Client: This site on RaiA, a ribosome-associated translation inhibitor from the Parcubacteria group, mixes greasy helical surfaces with polar and charged loops. How does a nanobody cover the hydrophobic parts while satisfying the polar groups it takes out of water?

The target sequence is: MNIMISGKDFSLTPALKAFVEIKIQKLFHLAPSIQSAKVELDVDRNKHKGDIFRAEISVVMRGTALKAGDKSEHMQSAILRSIEKLSRRVTTLKEKNISSHKRQ

The starting nanobody is: QVQLQESGGGLVQPGGSLRLSCAASGRIPSNNFKSWFRQAPGKEREFVAVALSGGGGTFYADSVQGRFTVSRDDAKNTVYLQMNSLKPEDTAVYYCAIVEFYSRGRVKDYWGQGTQVTVSS

Co-folded model of the target and the binder:
């Protein structure tokens, strides 16, 4: 399983990376057909609200790219909500593939 | 500028319990993770549990889910790890780590010195 984490104008530390990796690994357990995952962490400065953290997560599953992202004033919330959104899309794709097989 | 001191480690029999504490000195920005990691001999350091700031919840490695509970007391600048139903596989040095988020995307980890937990009959 291949997990790539990058920070766009955003520093990555060992403890932060470890948190992200654990959460992504649980997604791999949900859908073993995931081939790879990419995580991009970012911050957008908003002069009225201060720093807004963004997380975007993409996976490749049976040649299909699935992507989800979110923003929050807390980086952990952006990460967790992005993973939750992506988990739902992965589950939907799994169920769709099972139904397609049965219709053959 | 943040210094962390763990306490509460020791020797315990399988099935026993221990409570680890980590006291932080200095000011901690409101946007932070307070977490526990562990390292067994010959293994890489691994994540155990995290308590997120702002009521963001707690999360656990699969190997400890249901047995360990992380909590935080922000008034005392302290994070705790209640470890129940301990197994020999839990034997490790346990580290407290705080991840702090600063402006302009800067992130910094603070690590404690570690406390030994040994689970043996």
């Amino acid at each position: 399983m291949n997990i790539m984490i990058s920070g766009k104008d955003f520093s990555l530390t060992p403890a932060l990376k470890a948190f992200v990796e654990i959460k992504i690994q649980k997604l791999f357990h949900l859908a073993p057909s995931i081939q790879s995952a990419k995580v991009e962490l970012d911050v957008d400065r908003n002069k009225h609200k201060g720093d807004i953290f963004r997380a975007e997560i993409s996976v490749v599953m049976r040649g299909t790219a699935l992507k989800a992202g979110d923003k929050s004033e807390h980086m952990q919330s952006a990460i967790l909500r992005s993973i939750e959104k992506l988990s739902r899309r992965v589950t939907t794709l799994k169920e769709k593939n099972i139904s397609s097989h049965k219709r053959q | 500028q943040v210094q962390l001191q763990e306490s509460g480690g020791g020797l315990v029999q399988p099935g026993g319990s221990l409570r680890l504490s980590c006291a932080a000195s200095g000011r901690i920005p409101s946007n932070n993770f307070k977490s526990w990691f562990r390292q067994a001999p010959g293994k890489e350091r691994e994540f155990v549990a995290v308590a997120l700031s702002g009521g963001g919840g707690t999360f656990y490695a699969d190997s400890v889910q249901g047995r360990f509970t992380v909590s935080r007391d922000d008034a005392k600048n302290t994070v705790y790890l209640q470890m129940n139903s301990l197994k020999p596989e839990d034997t490790a040095v346990y580290y407290c780590a705080i991840v702090e988020f600063y402006s302009r995307g800067r992130v910094k980890d603070y690590w404690g010195q570690g406390t030994q937990v040994t689970v043996s009959s």

Consultant: We can compare each mutant with the parent sequence, meaning the best design at that point. Structures and effects alike are computed rather than measured, with each effect resting on how a predicted interface is rated. Numbering runs sequentially along each chain, not by an antibody scheme.

Client: I only have budget for mutants that improve binding. In the binder's CDR3, Asp109 lies against the target's Thr13 and Ala15, hydrogen bonding to Thr13 and the Ala15 backbone. Does aspartate 109 to leucine qualify?

Consultant: It doesn't; predicted binding goes down sharply. No reliable bound arrangement emerges. The target's Ala15 is near the start of a helix, where exposed backbone amides welcome a carboxylate, and leucine probably fails because its side chain cannot accept hydrogen bonds.

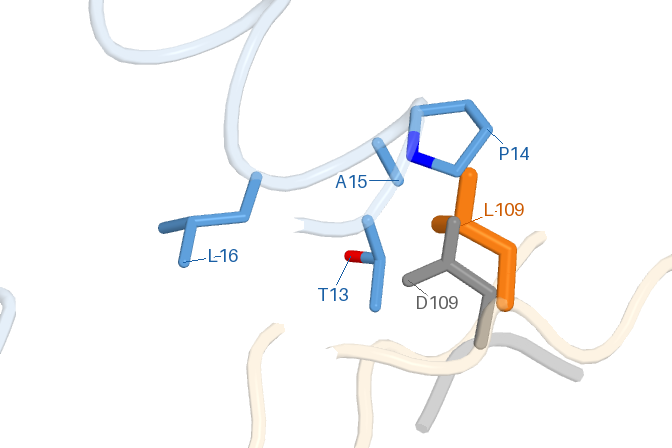
Aspartate 109 to leucine, laid onto the parent's pose, with the old side chain gray, the new one orange and target residues Thr13 to Leu16 blue. Throughout, dashed lines are the polar contacts of just the one model drawn; the description keeps to bonds found in a majority of the models.

Client: What is the impact of aspartate 109 to proline, at the same contact with the target's Thr13 and Ala15?

Consultant: Predicted binding strength decreases greatly, and the binder's placement is again uncertain. Proline also lacks the carboxylate, and its ring may distort the base of CDR3.

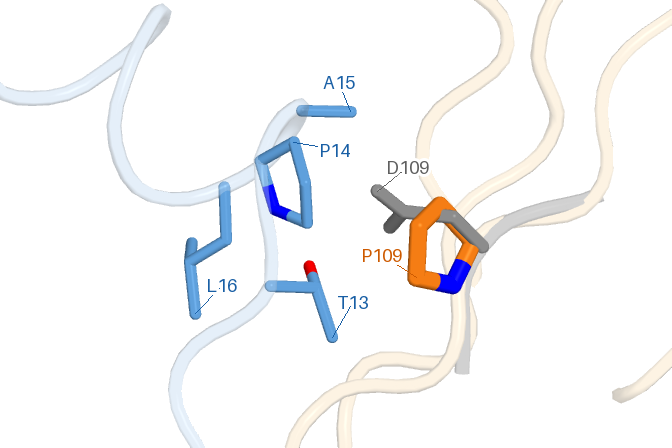
Aspartate 109 to proline, laid onto the parent's pose beside target Thr13, Pro14, Ala15 and Leu16.

Client: Ser103 in CDR3 only grazes the target's Asp51. Does binding rise after changing serine 103 to tyrosine?

Consultant: No, it is predicted to fall. Tyrosine makes no more of that contact, while the binder's Gly105 and Val107 lose backbone hydrogen bonds to target Ser11, and its Asp62 loses a salt bridge to target Lys26. The change may alter how the loop sits.

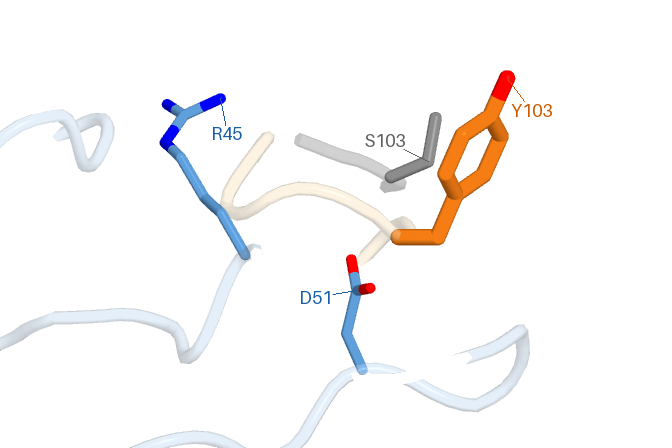
Serine 103 to tyrosine, with target Arg45 and Asp51.

Client: Nearby, the binder's Arg106 brushes the target's Ser11. Is binding impaired by arginine 106 to aspartate?

Consultant: No, it's roughly preserved in the prediction. Aspartate forms a salt bridge with target Arg45, but backbone hydrogen bonds disappear between binder Arg104 and target Asp51, and between binder Gly105 and target Ser11. Gain and loss seem to cancel, so the parent sequence stays.

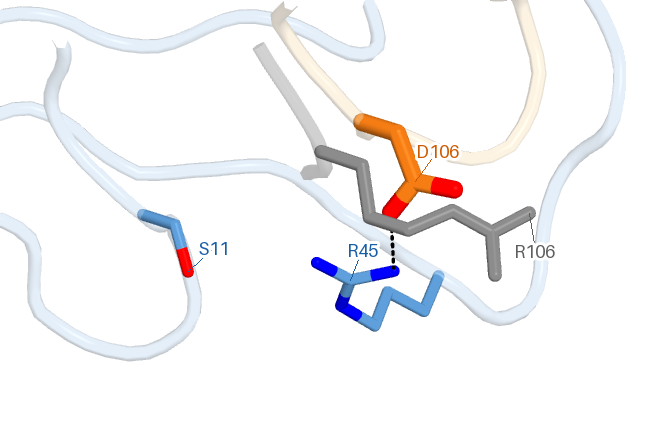
Arginine 106 to aspartate, with target Ser11 and Arg45.

Client: Gly105 in CDR3 hydrogen bonds through its backbone to the target's Ser11. Does glycine 105 to serine earn a place in my budget?

Consultant: It doesn't; computed binding goes down. Serine rests against target Phe10, but the bonds to Ser11 go, as do the backbone bonds from the binder's Arg104 and Val107. Glycine's small size and flexibility probably let this loop line up with the target.

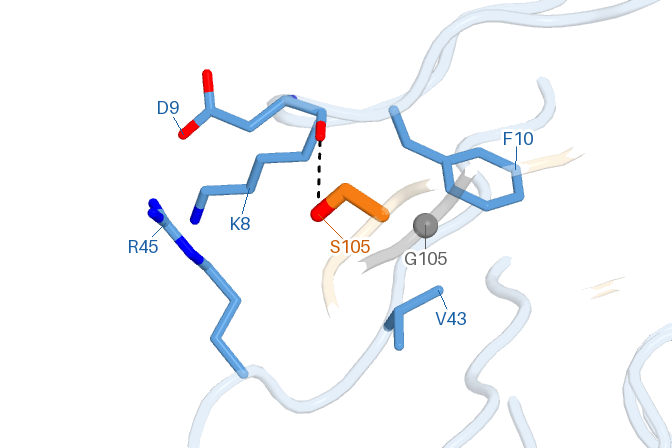
Glycine 105 to serine, with target residues including Asp9, Phe10 and Arg45.

Client: Val99 in CDR3 sits against the target's Ala15. How does valine 99 to serine affect binding strength?

Consultant: Modelled binding strength decreases. Serine scarcely reaches Ala15, the binder's Gly105 and Val107 lose hydrogen bonds to target Ser11, and Val107 leaves target Leu16. Valine's branched shape may help brace the loop.

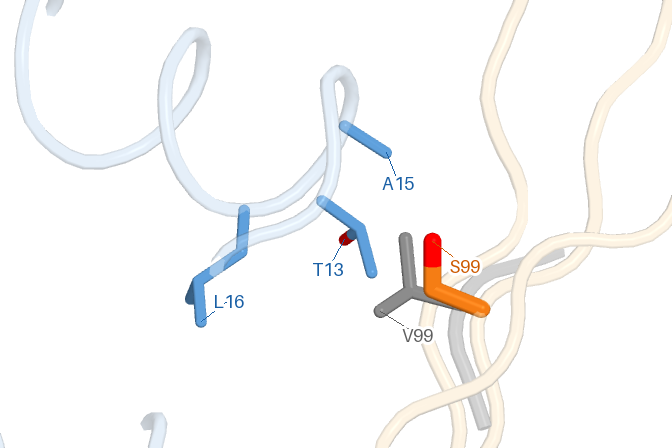
Valine 99 to serine, with target Thr13, Ala15 and Leu16.

Client: Back to the binder's Ser103 and its glancing contact with target Asp51. Does binding rise after serine 103 to proline?

Consultant: Yes, it is predicted to rise, and Pro103 enters the parent sequence. Proline itself hardly meets Asp51, but the neighboring Arg104 now lies against target Arg45. Because proline restricts the backbone, it plausibly holds CDR3 in a shape that fits.

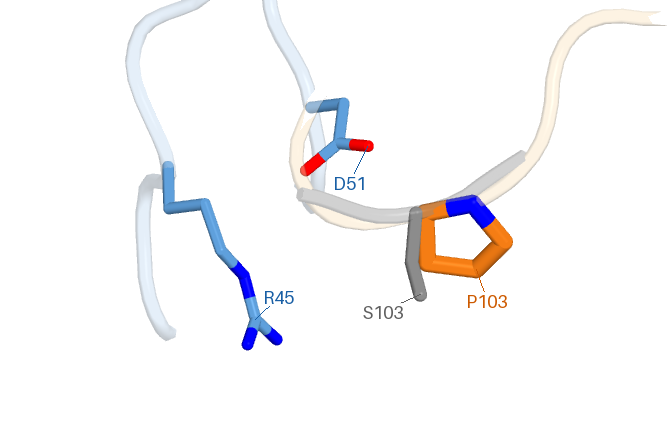
Serine 103 to proline, with target Arg45 and Asp51.

Client: Ile28 in CDR1 has no consistent contact with the target. Is binding impaired by isoleucine 28 to leucine?

Consultant: No, it's expected to be about the same. Leucine makes no lasting contact either, so this conservative swap apparently matters little. The parent sequence keeps isoleucine.

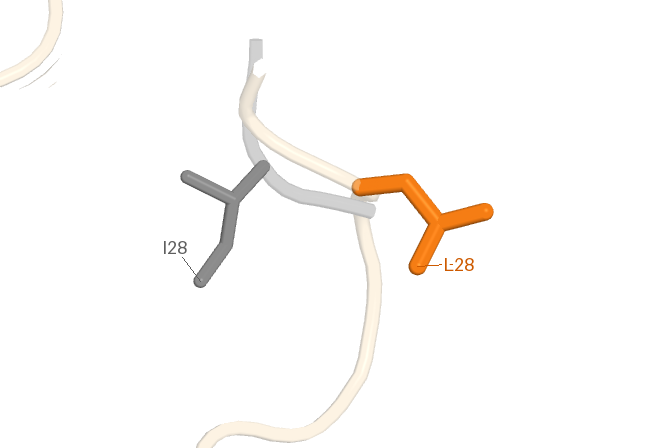
Isoleucine 28 to leucine, with no target residue near enough to draw.

Client: Phe101 in CDR3 nestles among the target's Phe10, Leu16, Phe53 and Met75. Is phenylalanine 101 to leucine worth funding?

Consultant: It isn't; predicted binding drops steeply, leaving no dependable picture of the complex. Leucine is hydrophobic too, but it probably lacks the reach and flat aromatic face needed to span this cluster.

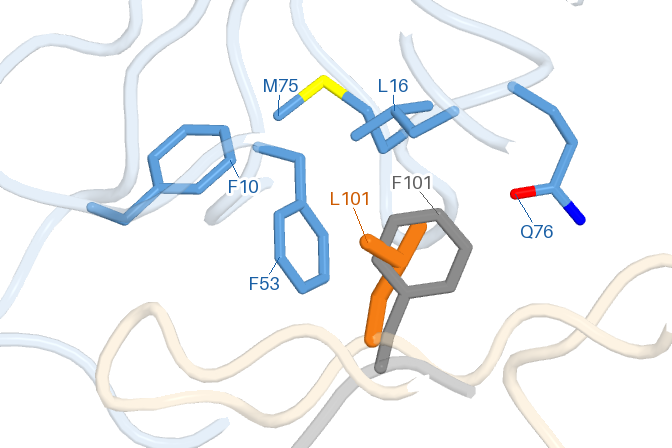
Phenylalanine 101 to leucine, with target Phe10, Leu16, Phe53, Met75 and Gln76.

Client: Phe33 in CDR1 contacts the target's Leu16, Phe19 and Gln76. Identify the impact of phenylalanine 33 to proline.

Consultant: Computed binding strength decreases greatly. The binder shifts, putting proline against target His74. Its Phe47 and Tyr60 find new contacts, but its Phe37 leaves target Ala18, and its Val50 and Leu52 leave target Phe19. The aromatic ring likely helps seat the binder across the helices.

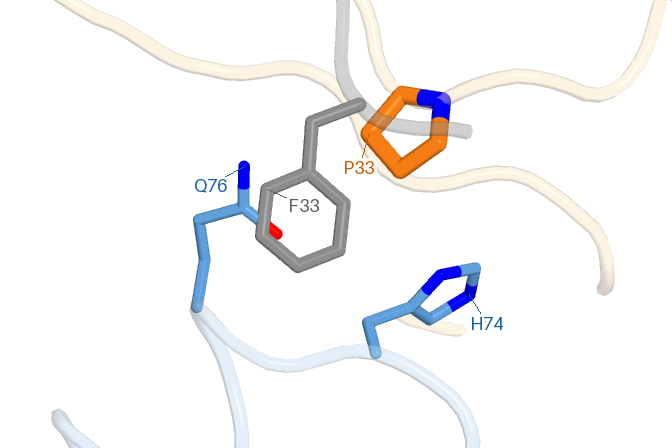
Phenylalanine 33 to proline, with the old binder laid onto the new pose near target His74 and Gln76.

Client: Does binding rise after aspartate 109 to alanine, where the binder hydrogen bonds to target Thr13 and Ala15?

Consultant: No, it falls a long way in the prediction, and no trustworthy pose remains. Alanine is small and easy on the backbone, so the missing carboxylate looks a better explanation than crowding.

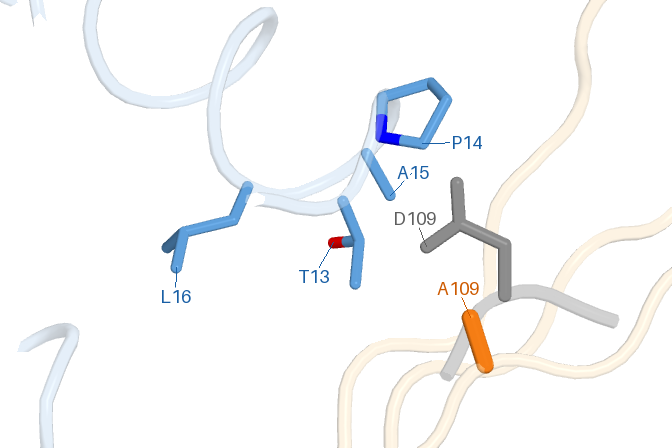
Aspartate 109 to alanine, with target Thr13, Pro14, Ala15 and Leu16.

Client: Lys34 in CDR1 makes no regular contact with the target. Is binding impaired by lysine 34 to methionine?

Consultant: Not at all; predicted binding is enhanced, and Met34 joins Pro103 in the parent sequence. Methionine also stays clear of the target, and binder Ser53 even loses its hydrogen bond to target Gln76, so the contacts don't explain the gain. This position usually faces inward in a nanobody, where an uncharged side chain might support CDR1 better.

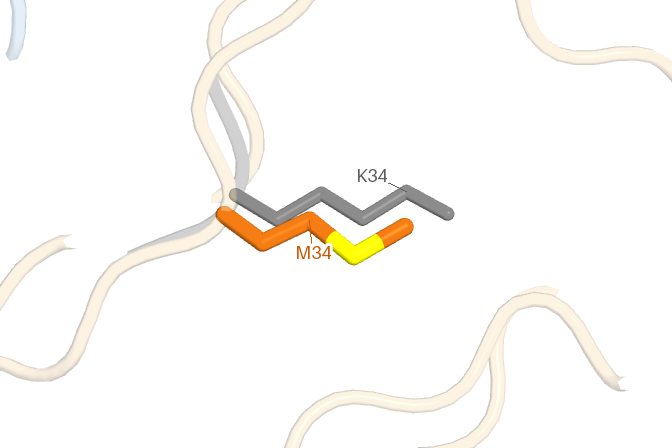
Lysine 34 to methionine, with no target residue near enough to draw.

Client: Leu52 in CDR2 leans on the target's Phe19 and Gln76. Does leucine 52 to glutamate qualify for my budget?

Consultant: It doesn't; modelled binding is essentially flat, so leucine stays. Glutamate keeps the Phe19 contact and forms a salt bridge with target Lys23. Packing is reshuffled elsewhere: binder Phe59 trades target Phe19 and Leu80 for Ile22, and binder Val99 replaces Phe33 against target Leu16. The salt bridge may just offset what is lost.

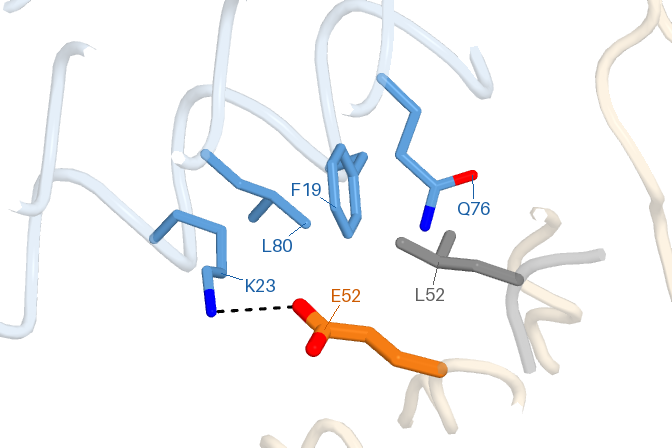
Leucine 52 to glutamate, with target Phe19, Lys23, Gln76 and Leu80.

Client: What does aspartate 109 to tryptophan do to binding strength, at the binder's polar contact with target Thr13 and Ala15?

Consultant: Predicted strength decreases severely, with no convincing placement on the target. Leucine, proline, alanine and tryptophan differ widely in shape yet fare alike, which suggests that this helix end needs aspartate's hydrogen bonding.

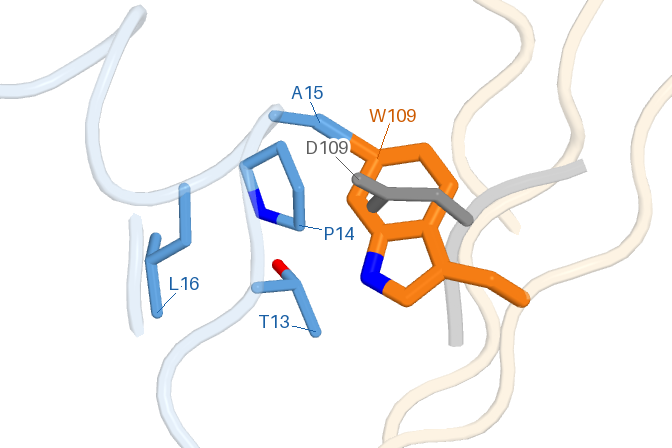
Aspartate 109 to tryptophan, with target Thr13, Pro14, Ala15 and Leu16.

Client: Phe59 in CDR2 covers the target's Phe19, Lys23 and Leu80. Determine whether binding rises after phenylalanine 59 to glutamine.

Consultant: No, it is expected to fall sharply. Glutamine still touches Lys23 and hydrogen bonds to target Lys26, but it gives up Phe19 and Leu80, and binder Asp62 loses its salt bridge to Lys26. A new hydrogen bond appears to be poor compensation for uncovering a hydrophobic patch.

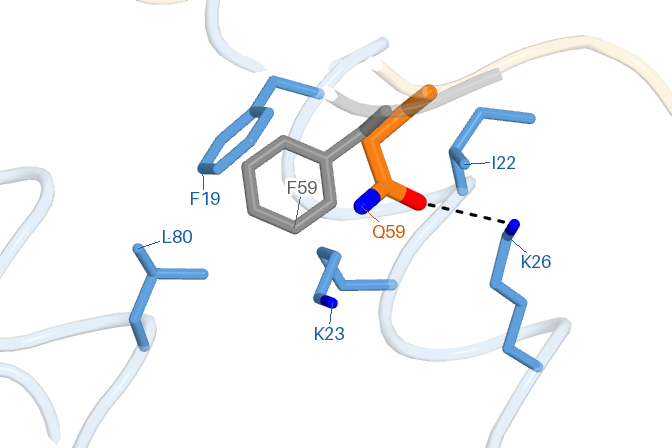
Phenylalanine 59 to glutamine, with target Phe19, Ile22, Lys23, Lys26 and Leu80.

Client: Is binding impaired by phenylalanine 33 to glutamine, replacing the binder's ring against target Leu16, Phe19 and Gln76?

Consultant: Yes, it's predicted to be badly impaired, and the binder cannot be placed with any certainty. Glutamine has none of proline's backbone constraints, so losing the large nonpolar ring is the likely problem common to both.

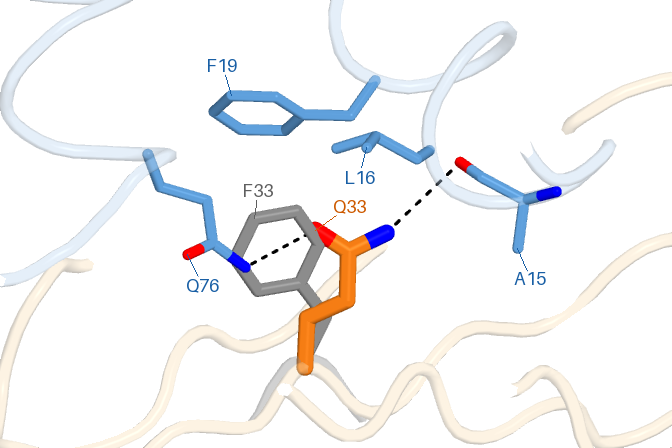
Phenylalanine 33 to glutamine, with target Ala15, Leu16, Phe19 and Gln76.

Client: Should I spend on leucine 52 to glutamine, where CDR2 meets the target's Phe19 and Gln76?

Consultant: No; computed binding goes far down, with no reliable pose to inspect. The similarly sized glutamate is tolerated, so perhaps a polar side chain costs hydrophobic packing here, and only a charged one recovers that cost through target Lys23.

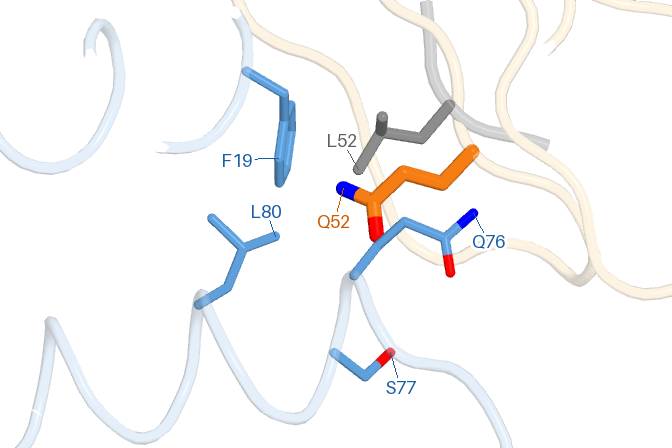
Leucine 52 to glutamine, with target Phe19, Gln76, Ser77 and Leu80.

Client: What is the impact of glycine 105 to leucine, where the CDR3 backbone pairs with target Ser11?

Consultant: Modelled binding strength decreases greatly, and the bound arrangement becomes unclear. Serine hurts and the bulkier leucine hurts more, consistent with a close backbone approach that leaves little room for a side chain.

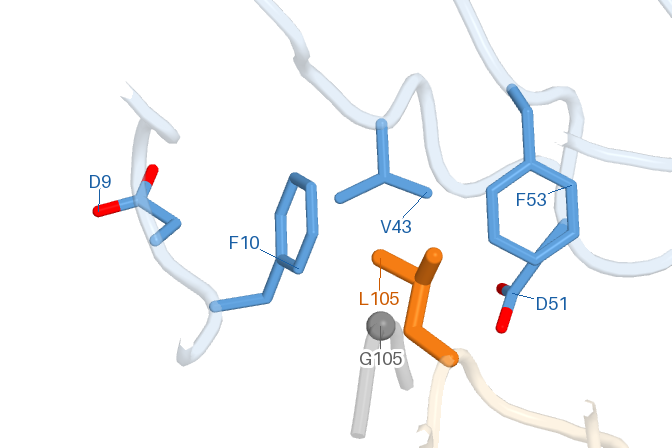
Glycine 105 to leucine, with target Asp9, Phe10, Val43, Asp51 and Phe53.

Client: Does binding rise after valine 99 to threonine, at the CDR3 contact with target Ala15?

Consultant: Yes, predicted binding rises, and Thr99 is carried forward. Threonine only skims target Thr13 and Ala15. Elsewhere, binder Asn32 gains a backbone hydrogen bond to target Gln76, binder Phe101 gains contact with target Phe53, and binder Phe33 exchanges target Phe19 for Ala15. Unlike serine, threonine keeps valine's branching while adding a hydroxyl, which may support the loop and let its neighbors settle.

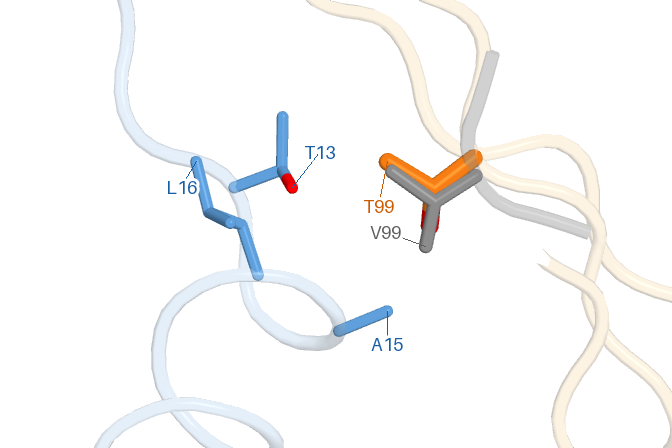
Valine 99 to threonine, with target Thr13, Ala15 and Leu16.

Client: Which design comes out best overall?

Consultant: The one combining serine 103 to proline, lysine 34 to methionine and valine 99 to threonine. It is predicted to bind far better than the starting nanobody, and its interface is modelled with confidence.

Its sequence is: QVQLQESGGGLVQPGGSLRLSCAASGRIPSNNFMSWFRQAPGKEREFVAVALSGGGGTFYADSVQGRFTVSRDDAKNTVYLQMNSLKPEDTAVYYCAITEFYPRGRVKDYWGQGTQVTVSS

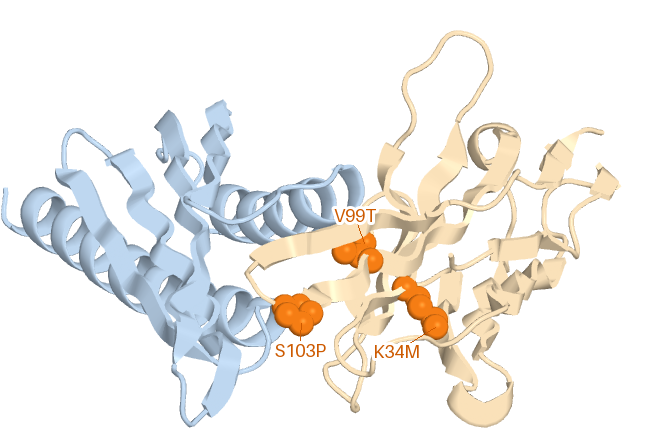
The whole final complex, with the target pale blue, the binder pale orange and the changed side chains Met34, Thr99 and Pro103 as orange spheres.

Client: So what does this target want from a binder?

Consultant: The predictions favor aromatic rings at binder positions 33, 59 and 101, covering the hydrophobic surface around the target's Phe10, Leu16, Phe19 and Leu80. The binder's Phe37, Phe47, Val50 and Val107 extend that cover, though no mutant tests them. Position 52 takes leucine, or glutamate paired with target Lys23. For the polar edge, they favor the binder's Asp109 at the start of the target helix and its Gly105 beside target Ser11.

They argue against replacing that aspartate, giving that glycine a side chain, shrinking the ring at 101, or putting glutamine at binder positions 33, 52 or 59. Proline at 33, serine at 99 and tyrosine at 103 are also disfavored, and new salt bridges bring no net gain. The predicted improvements come from residues with little or no target contact, the binder's Met34, Thr99 and Pro103, which probably help position the groups that carry the interface.